A binder at this site on a nuclear transport factor 2 family protein has two kinds of chemistry to satisfy. Part of the surface is aromatic and aliphatic, and offers the chance to bury nonpolar side chains. Beside it lie helix and loop segments rich in charged groups, whose bonds to water must be replaced if they are covered. The binder considered here is a nanobody, mutated in successive variants. All structures and effects on binding described below are predicted by computation, and none has been measured.

Target sequence: MSDTPEKKGPAKPRREDVSSPDAIINAFYDTISGPAGPRNWYRERSLYLEGARLIPIGNRVHKEGELQIMTVDQWIEDAKGYLEENDFYEAEIVRKTHAYGNLLQAFSTYETRKDPKGAPIARGINSIQLLKKGGRWWIVNVMWDNESRSNPIPEEFLPYLW

Starting nanobody: QVQLQESGGGLVQPGGSLRLSCAASGFIFRSYAMRWYRQAPGEEREFVAFISSSGSRTNYADSVKGRFTISRDNGKNTLYLQMNSLKPEDTAVYFCVATDLLGNESWGQGTQVTVSS

This is the structural model for those sequences.
Amino acid sequence: MSDTPEKKGPAKPRREDVSSPDAIINAFYDTISGPAGPRNWYRERSLYLEGARLIPIGNRVHKEGELQIMTVDQWIEDAKGYLEENDFYEAEIVRKTHAYGNLLQAFSTYETRKDPKGAPIARGINSIQLLKKGGRWWIVNVMWDNESRSNPIPEEFLPYLW
Amino acid sequence: QVQLQESGGGLVQPGGSLRLSCAASGFIFRSYAMRWYRQAPGEEREFVAFISSSGSRTNYADSVKGRFTISRDNGKNTLYLQMNSLKPEDTAVYFCVATDLLGNESWGQGTQVTVSS
């Protein structure tokens, strides 16, 4: 057998994480949630297509030079220290989707908690683009904005309360 | 509790230089992205510069690009702004800002920079 160089490809997924849009979105939230400590960054990277972008919005779009368009590894670099030092639980509360062929986009309303049984400390919306390719689902792009006094979450993206 | 204290402001002639510092305490500095803002009299606060938590990424407002350099020393819990080729238009109070992963901001008290003959 010939000497084969070590192959470095994308992180291998858990098959259950990438089997459906629902599965990959649930995995997206699950990988960053937990008590203060390191996350499974191999699992995190496995969800994203090569070249995927993560883009925090907030009030930074109003100021030149503040918008950050990150690769997955840049996002991990920014998030790693904070998550190692802080309990952080983020979960979806509402999803609105549009799908056509191998494309799906979702507005996924999230709540963030320090205690999974406590009150949320933040809410916002992730705009998530998914692609079905190679027998699995991939995250291609995530942009998000946070709820604030001047940026309330529209009722259509909140749970029906009757 | 996040505490931020700016220093290094002062009076300088056009074309001169100043180095601002921001001492951070009460939080894990290396886990936070940091920014400089400035506010001139009668104007809104203006973004100046950004540096990621590790220091690997920086961005600048067009008005300061090429003249200002943001940096950080995570071992000393200190953020810096090197300001070169200063112009009267750079006169402002300069603020240090820390941003957590959730986007919450903590602001310093500011330091005055005055560029005049």
């Amino acid at each position: 057998m010939s000497d084969t160089p070590e192959k470095k490809g994308p992180a291998k997924p858990r098959r259950e994480d990438v089997s459906s849009p629902d599965a990959i979105i649930n995995a997206f939230y699950d990988t960053i949630s937990g008590p203060a400590g390191p996350r499974n960054w191999y699992r995190e990277r496995s969800l994203y297509l090569e070249g995927a972008r993560l883009i925090p919005i907030g009030n930074r779009v109003h100021k030149e030079g503040e918008l950050q368009i990150m690769t997955v590894d840049q996002w991990i670099e920014d998030a790693k220290g904070y998550l190692e030092e802080n309990d952080f639980y983020e979960a979806e509360i509402v999803r609105k989707t549009h799908a056509y062929g191998n494309l799906l986009q979702a507005f996924s309303t999230y709540e963030t908690r320090k205690d999974p049984k406590g009150a949320p400390i933040a809410r916002g919306i992730n705009s998530i683009q998914l692609l079905k390719k190679g027998g699995r689902w991939w995250i291609v792009n995530v942009m998000w904005d946070n709820e604030s006094r001047s940026n309330p979450i529209p009722e259509e993206f909140l749970p029906y309360l009757w | 509790q996040v505490q931020l204290q700016e220093s290094g402001g002062g009076l300088v002639q056009p074309g001169g230089s100043l180095r601002l510092s921001c001492a951070a305490s009460g939080f894990i500095f290396r886990s936070y992205a940091m920014r400089w803002y400035r506010q001139a009299p009668g104007e809104e606060r203006e973004f100046v510069a950004f540096i990621s938590s590790s220091g690997s990424r920086t961005n600048y407002a067009d008005s300061v690009k090429g003249r200002f350099t943001i940096s950080r020393d995570n071992g000393k819990n200190t953020l810096y702004l090197q300001m070169n080729s200063l112009k009267p238009e750079d006169t402002a109070v300069y603020f240090c800002v820390a941003t957590d992963l959730l986007g919450n901001e903590s602001w310093g008290q500011g330091t005055q920079v005055t560029v005049s003959s």

Residues are numbered sequentially along each chain, without an antibody numbering scheme. In the starting model, the nanobody's CDR3 meets the nonpolar region around target Tyr82 and Phe88, its CDR2 faces target Gln68, Glu77 and Asp78, and its CDR1 reaches target Glu85. Framework residues rest against the target loop running from Lys63 to Glu66. Each variant is built on the best design so far and compared with it.

## Variant 1: L101H

The CDR3 mutation L101H makes a poorer predicted binder. The nanobody's Leu101 lies against target Ala79, Tyr82, Leu83 and Phe88, and histidine keeps these neighbours except for Leu83. A polar imidazole probably pays to shed water here without finding a hydrogen-bond partner in return. Leucine is retained.

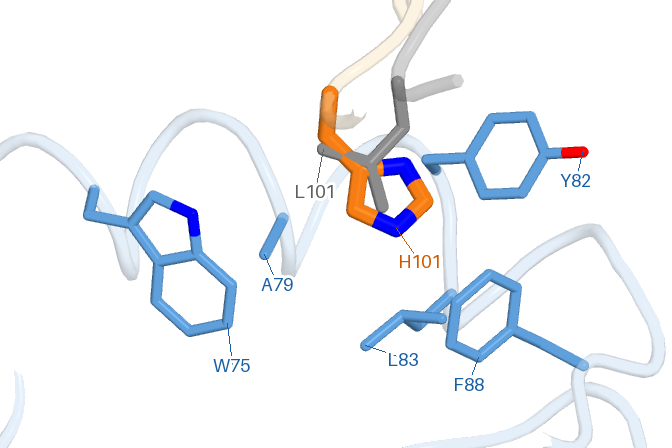
L101H beside target Ala79, Tyr82, Leu83 and Phe88, with the old side chain in gray, the new one in orange and target residues in blue. Dashes in these pictures mark polar contacts in a single prediction; some don't hold up in repeat predictions, and the text doesn't count them.

## Variant 2: L101F

With L101F, predicted binding is essentially unchanged. Phenylalanine reaches target Trp75 but gives up Leu83. Elsewhere in CDR3, Asp100 loses contact with target Tyr82, Leu102 with target Thr112, and Glu105 no longer forms a salt bridge with target Arg60. The ring suits the nonpolar surroundings, but its bulk may unsettle the loop. The starting design remains the best so far.

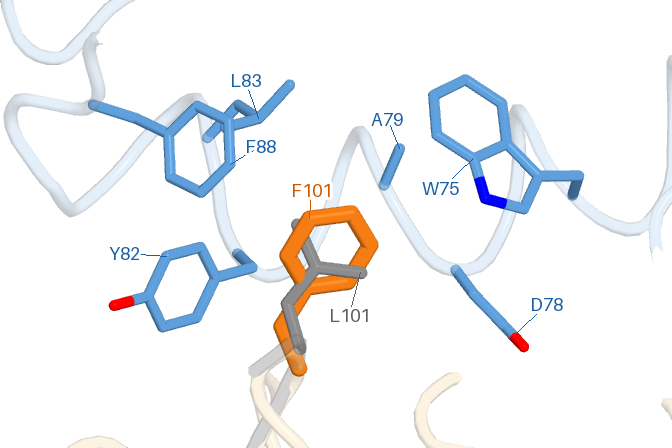
L101F with target Trp75, Ala79, Tyr82, Leu83 and Phe88.

## Variant 3: D100Y

D100Y, also in CDR3, brings a large predicted loss. The aspartate rests against target Tyr82, whereas the tyrosine finds no lasting partner on the target. The nanobody's Tyr32 now meets Tyr82, while its Ser54 and Leu102 lose packing against target Glu77 and Ile121, respectively. These scattered changes suggest that the larger residue alters how the loops sit. The mutation is discarded.

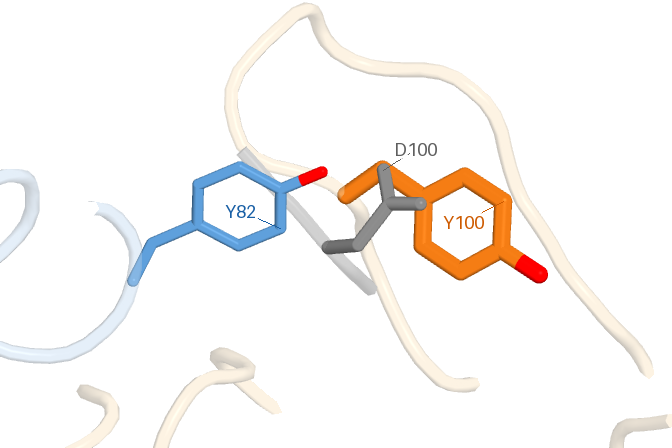
D100Y and target Tyr82.

## Variant 4: L102I

The CDR3 mutation L102I gives a better predicted binder. Like leucine, isoleucine touches target Phe88 and Ile121 and makes a backbone hydrogen bond to target Asn146, although the contact with Thr112 disappears. The contacts therefore do not explain the gain. Branching nearer the backbone might restrain the loop, but that is conjecture. This variant becomes the best design so far.

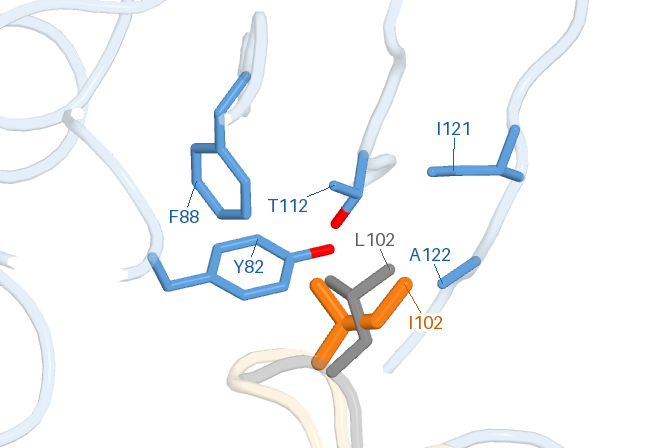
L102I among target Tyr82, Phe88, Thr112, Ile121 and Ala122.

## Variant 5: S53K

Predicted binding is much weaker after S53K in CDR2. The serine only grazes target Glu77 and Asp78. Lysine lies against Glu77 and hydrogen-bonds to its backbone, but forms no salt bridge with either acid. A long, charged side chain may be costly to confine against this helix when its charge goes unpaired. Serine stays in place.

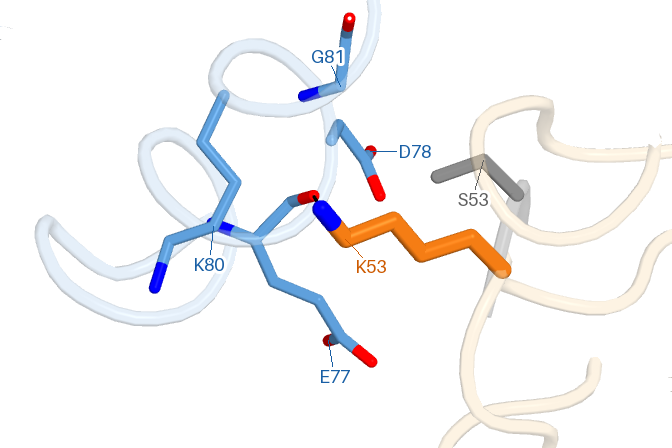
S53K near target Glu77, Asp78, Lys80 and Gly81.

## Variant 6: S53G

S53G leaves predicted binding about where it was. Glycine lacks even the marginal contacts that serine makes with target Glu77 and Asp78, which implies that the serine side chain contributes little. The mutation is not carried forward.

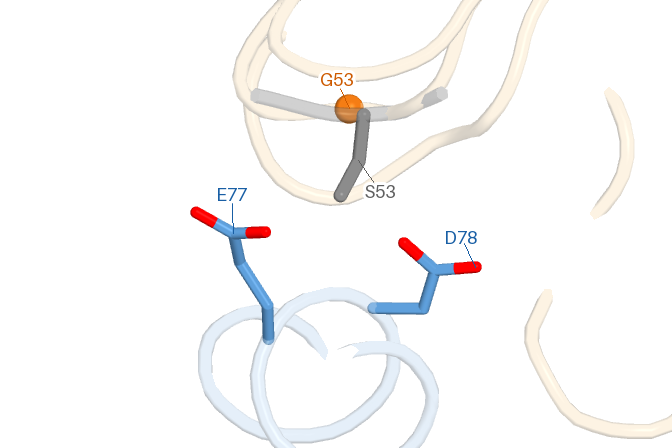
S53G opposite target Glu77 and Asp78.

## Variant 7: R30E and R35K

Together, the CDR1 mutations R30E and R35K produce a predicted loss. The nanobody's Arg30 forms a salt bridge with target Glu85, while glutamate in its place has no persistent contact. At position 35, an arginine that only skims target Glu66 and Gln68 gives way to a lysine that pairs with Glu66. Framework Phe47 also gains contact with target Lys63. Repulsion between the new glutamate and Glu85 is a plausible cause, but neither mutation is tested alone. Both are dropped.

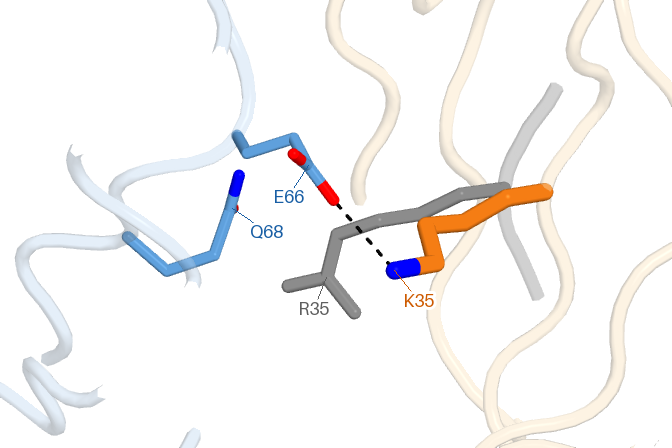
R35K with target Glu66 and Gln68.

## Variant 8: I28Y

The CDR1 mutation I28Y makes no appreciable difference to predicted binding. Tyrosine leans on target Glu85 as isoleucine does, and the nanobody's Arg30 loses its salt bridge to that residue. Further away, nanobody Asn59, Asp62 and Ile102 gain contacts with target Gly65, Glu64 and Thr112, respectively. Either these changes offset one another or the salt bridge matters little. Ile28 is kept.

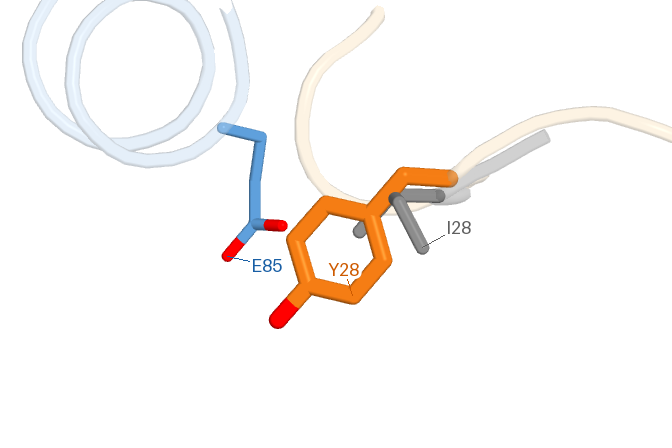
I28Y next to target Glu85.

## Variant 9: L101H

Introduced into the design carrying Ile102, L101H yields a much poorer predicted binder. Leucine here touches target Ala79, Tyr82 and Leu83, and histidine adds Trp75 and Phe88. The nanobody's Ile102 gains a backbone hydrogen bond to target Trp144 but loses Ile121, and its Ser54 no longer lies against target Glu77. Nanobody Tyr32 and Tyr37 gain packing with target Tyr82 and Glu66. Wider contact need not mean a better fit: as in variant 1, the likely difficulty is a polar ring in nonpolar surroundings. The mutation is set aside.

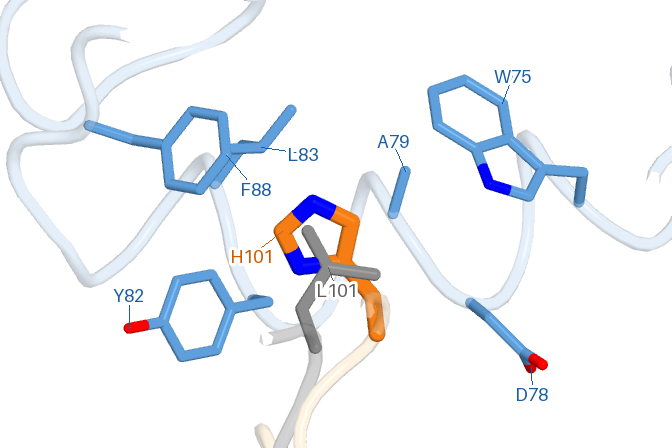
L101H among target Trp75, Ala79, Tyr82, Leu83 and Phe88.

## Variant 10: I28A

I28A is neutral for predicted binding. Alanine scarcely reaches target Glu85, which isoleucine rests against, and framework Asp62 picks up a contact with target Glu64. Since both a larger and a smaller residue are tolerated, position 28 appears to bear little of the interface. The best design so far is unchanged.

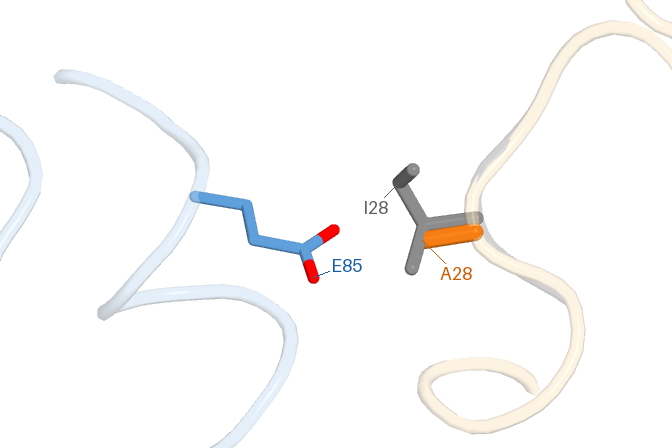
I28A and target Glu85.

## Variant 11: S53T

S53T brings a predicted gain. Where serine only brushes the target helix, threonine hydrogen-bonds to the backbone of Glu77, lies against Asp78, and bonds to Asp78 through both its side chain and its backbone. Framework Asp62 again meets target Glu64. The added methyl group may fill space and orient the hydroxyl without the length or charge of lysine. Thr53 joins Ile102 in the best design so far.

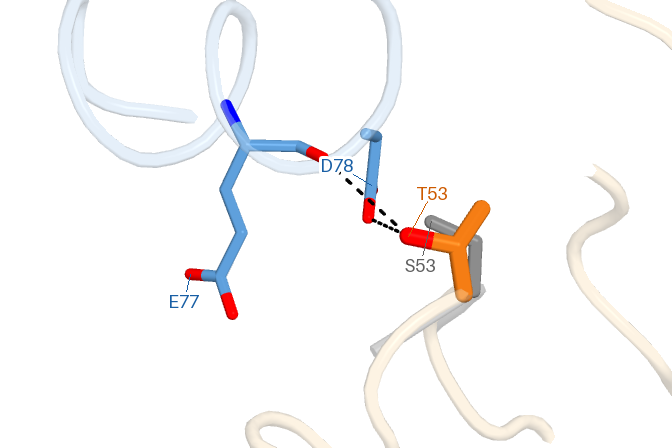
S53T beside target Glu77 and Asp78.

## Variant 12: L101F

In the design with Thr53 and Ile102, L101F weakens predicted binding. Phenylalanine preserves leucine's contacts with target Ala79, Tyr82, Leu83 and Phe88 and adds Trp75, but the nanobody's Thr53 loses its backbone hydrogen bond to target Asp78. Here and in variant 2, the ring reaches Trp75 while contacts lapse elsewhere, suggesting that it is too bulky to fit without some adjustment. Leu101 is retained.

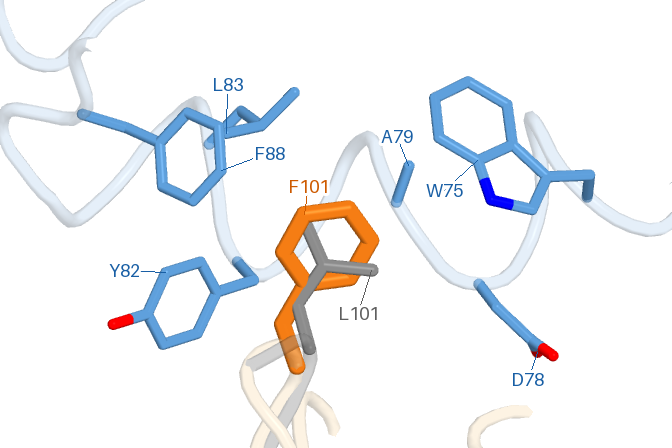
L101F with target Trp75, Asp78, Ala79, Tyr82, Leu83 and Phe88.

## Variant 13: S52N and N59T

Predicted binding is stronger with the CDR2 mutations S52N and N59T. Asn52 hydrogen-bonds to target Asp78, which the serine hardly reaches. Thr59 keeps the asparagine's hydrogen bond to target Gln68, and also settles against target Gly65 and bonds to its backbone. Meanwhile, the nanobody's Thr53 loses its hydrogen bonds to target Glu77 and Asp78. The loop's polar contacts are thus redistributed, perhaps into a better geometry, although the gain cannot be assigned to either mutation alone. Both are carried forward.

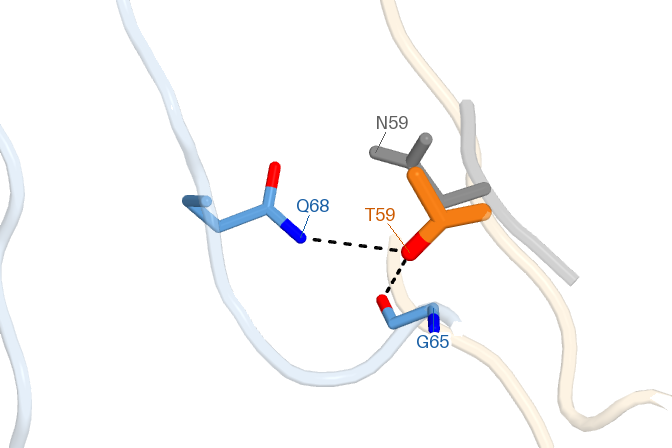
N59T with target Gly65 and Gln68.

## Variant 14: R57W

A large predicted loss follows R57W in CDR2. Arginine hydrogen-bonds to target Gln68, lies along Met70 and forms a salt bridge with Asp78. Tryptophan touches Gln68, Met70 and Gln74 but makes neither polar interaction, and a regained hydrogen bond from nanobody Thr53 to Asp78 does not compensate. The position appears to need arginine's combination of a nonpolar stem and a charged, hydrogen-donating tip. Arg57 stays.

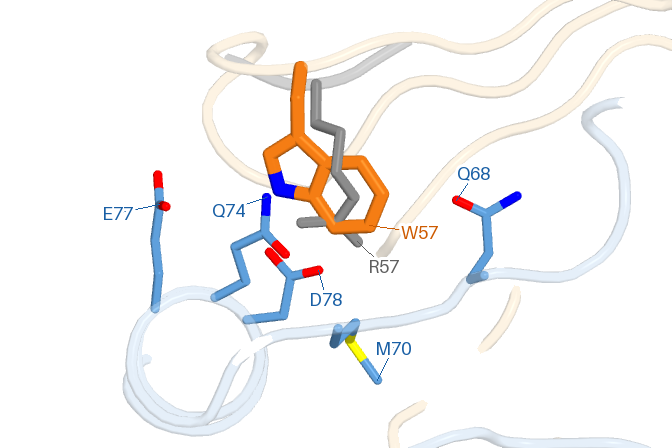
R57W among target Gln68, Met70, Gln74, Glu77 and Asp78.

## Variant 15: I102L

The reversion I102L has no clear effect on predicted binding. Both residues touch target Phe88, Thr112 and Ile121 and make the backbone hydrogen bond to Asn146. The advantage of isoleucine in variant 4 does not reappear, so it may depend on the rest of the design. Ile102 remains in the best design so far.

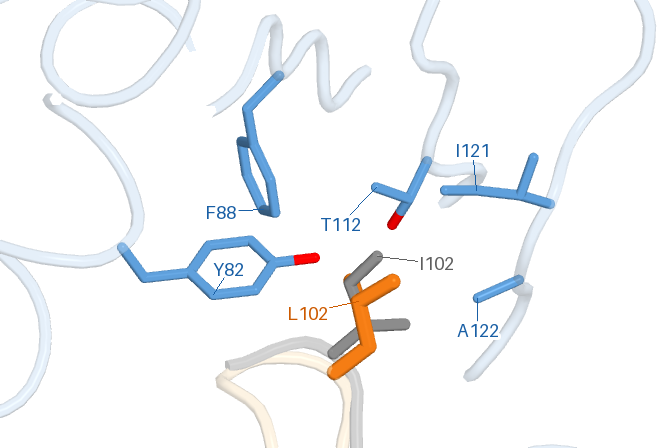
I102L near target Tyr82, Phe88, Thr112, Ile121 and Ala122.

## Variant 16: R35Y

Predicted binding holds steady with R35Y in CDR1. The arginine makes only glancing contact with target Gln68, while tyrosine lies against target Arg60 and hydrogen-bonds to it. Framework Phe47 also gains contact with target Lys63. The contacts do not reveal why these additions bring no benefit, and the mutation is not adopted.

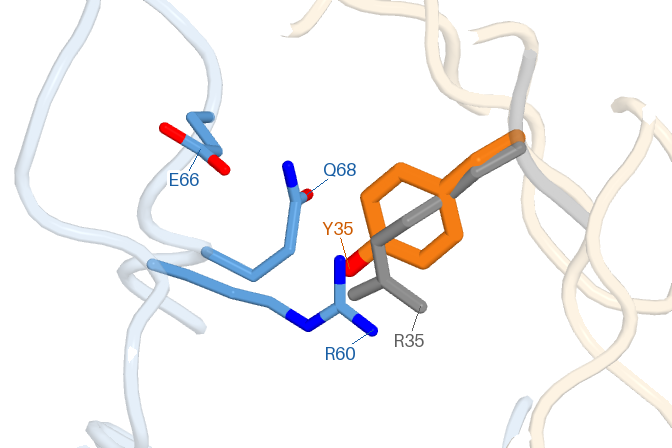
R35Y with target Arg60, Glu66 and Gln68.

## The resulting design

The best design overall is variant 13, which differs from the start by S52N, S53T, N59T and L102I. It is a much better predicted binder than the starting nanobody, and its interface is modelled with confidence.

Final nanobody: QVQLQESGGGLVQPGGSLRLSCAASGFIFRSYAMRWYRQAPGEEREFVAFINTSGSRTTYADSVKGRFTISRDNGKNTLYLQMNSLKPEDTAVYFCVATDLIGNESWGQGTQVTVSS

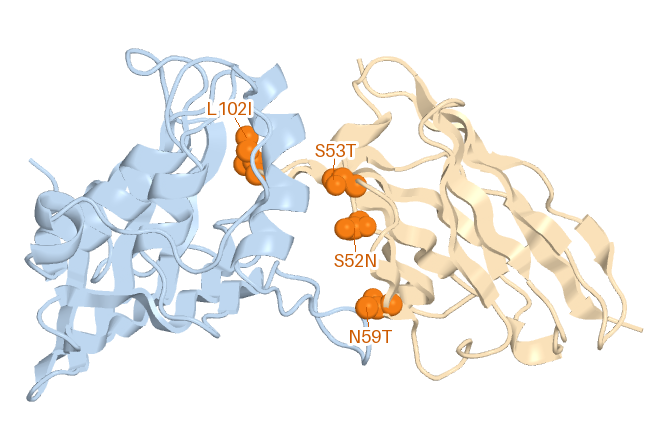
The final complex, with the target in pale blue, the nanobody in pale orange and the side chains that differ from the start as orange spheres.

## What the target asks of a binder

At the nonpolar patch formed by target Ala79, Tyr82, Leu83 and Phe88, the predictions favor a medium-sized aliphatic residue in CDR3. Leucine serves at nanobody position 101, where phenylalanine is at best neutral. Position 102 accepts isoleucine or leucine against target Phe88 and Ile121, with its backbone bonded to Asn146.

Along the polar face, they favor compact, uncharged hydrogen-bonding residues in CDR2: threonine at 53 and the combination of Asn52 and Thr59, facing target Asp78, Gly65 and Gln68. Arginine is preferred at 57, where it links target Gln68, Met70 and Asp78. Nanobody positions 28 and 35 appear more permissive.

The predictions argue against histidine at nanobody position 101, tyrosine in place of Asp100, lysine at 53, tryptophan in place of Arg57, and the pairing of R30E with R35K. Several of these add contacts yet weaken predicted binding, so a side chain's size and polarity are a better guide here than how much of the target it touches.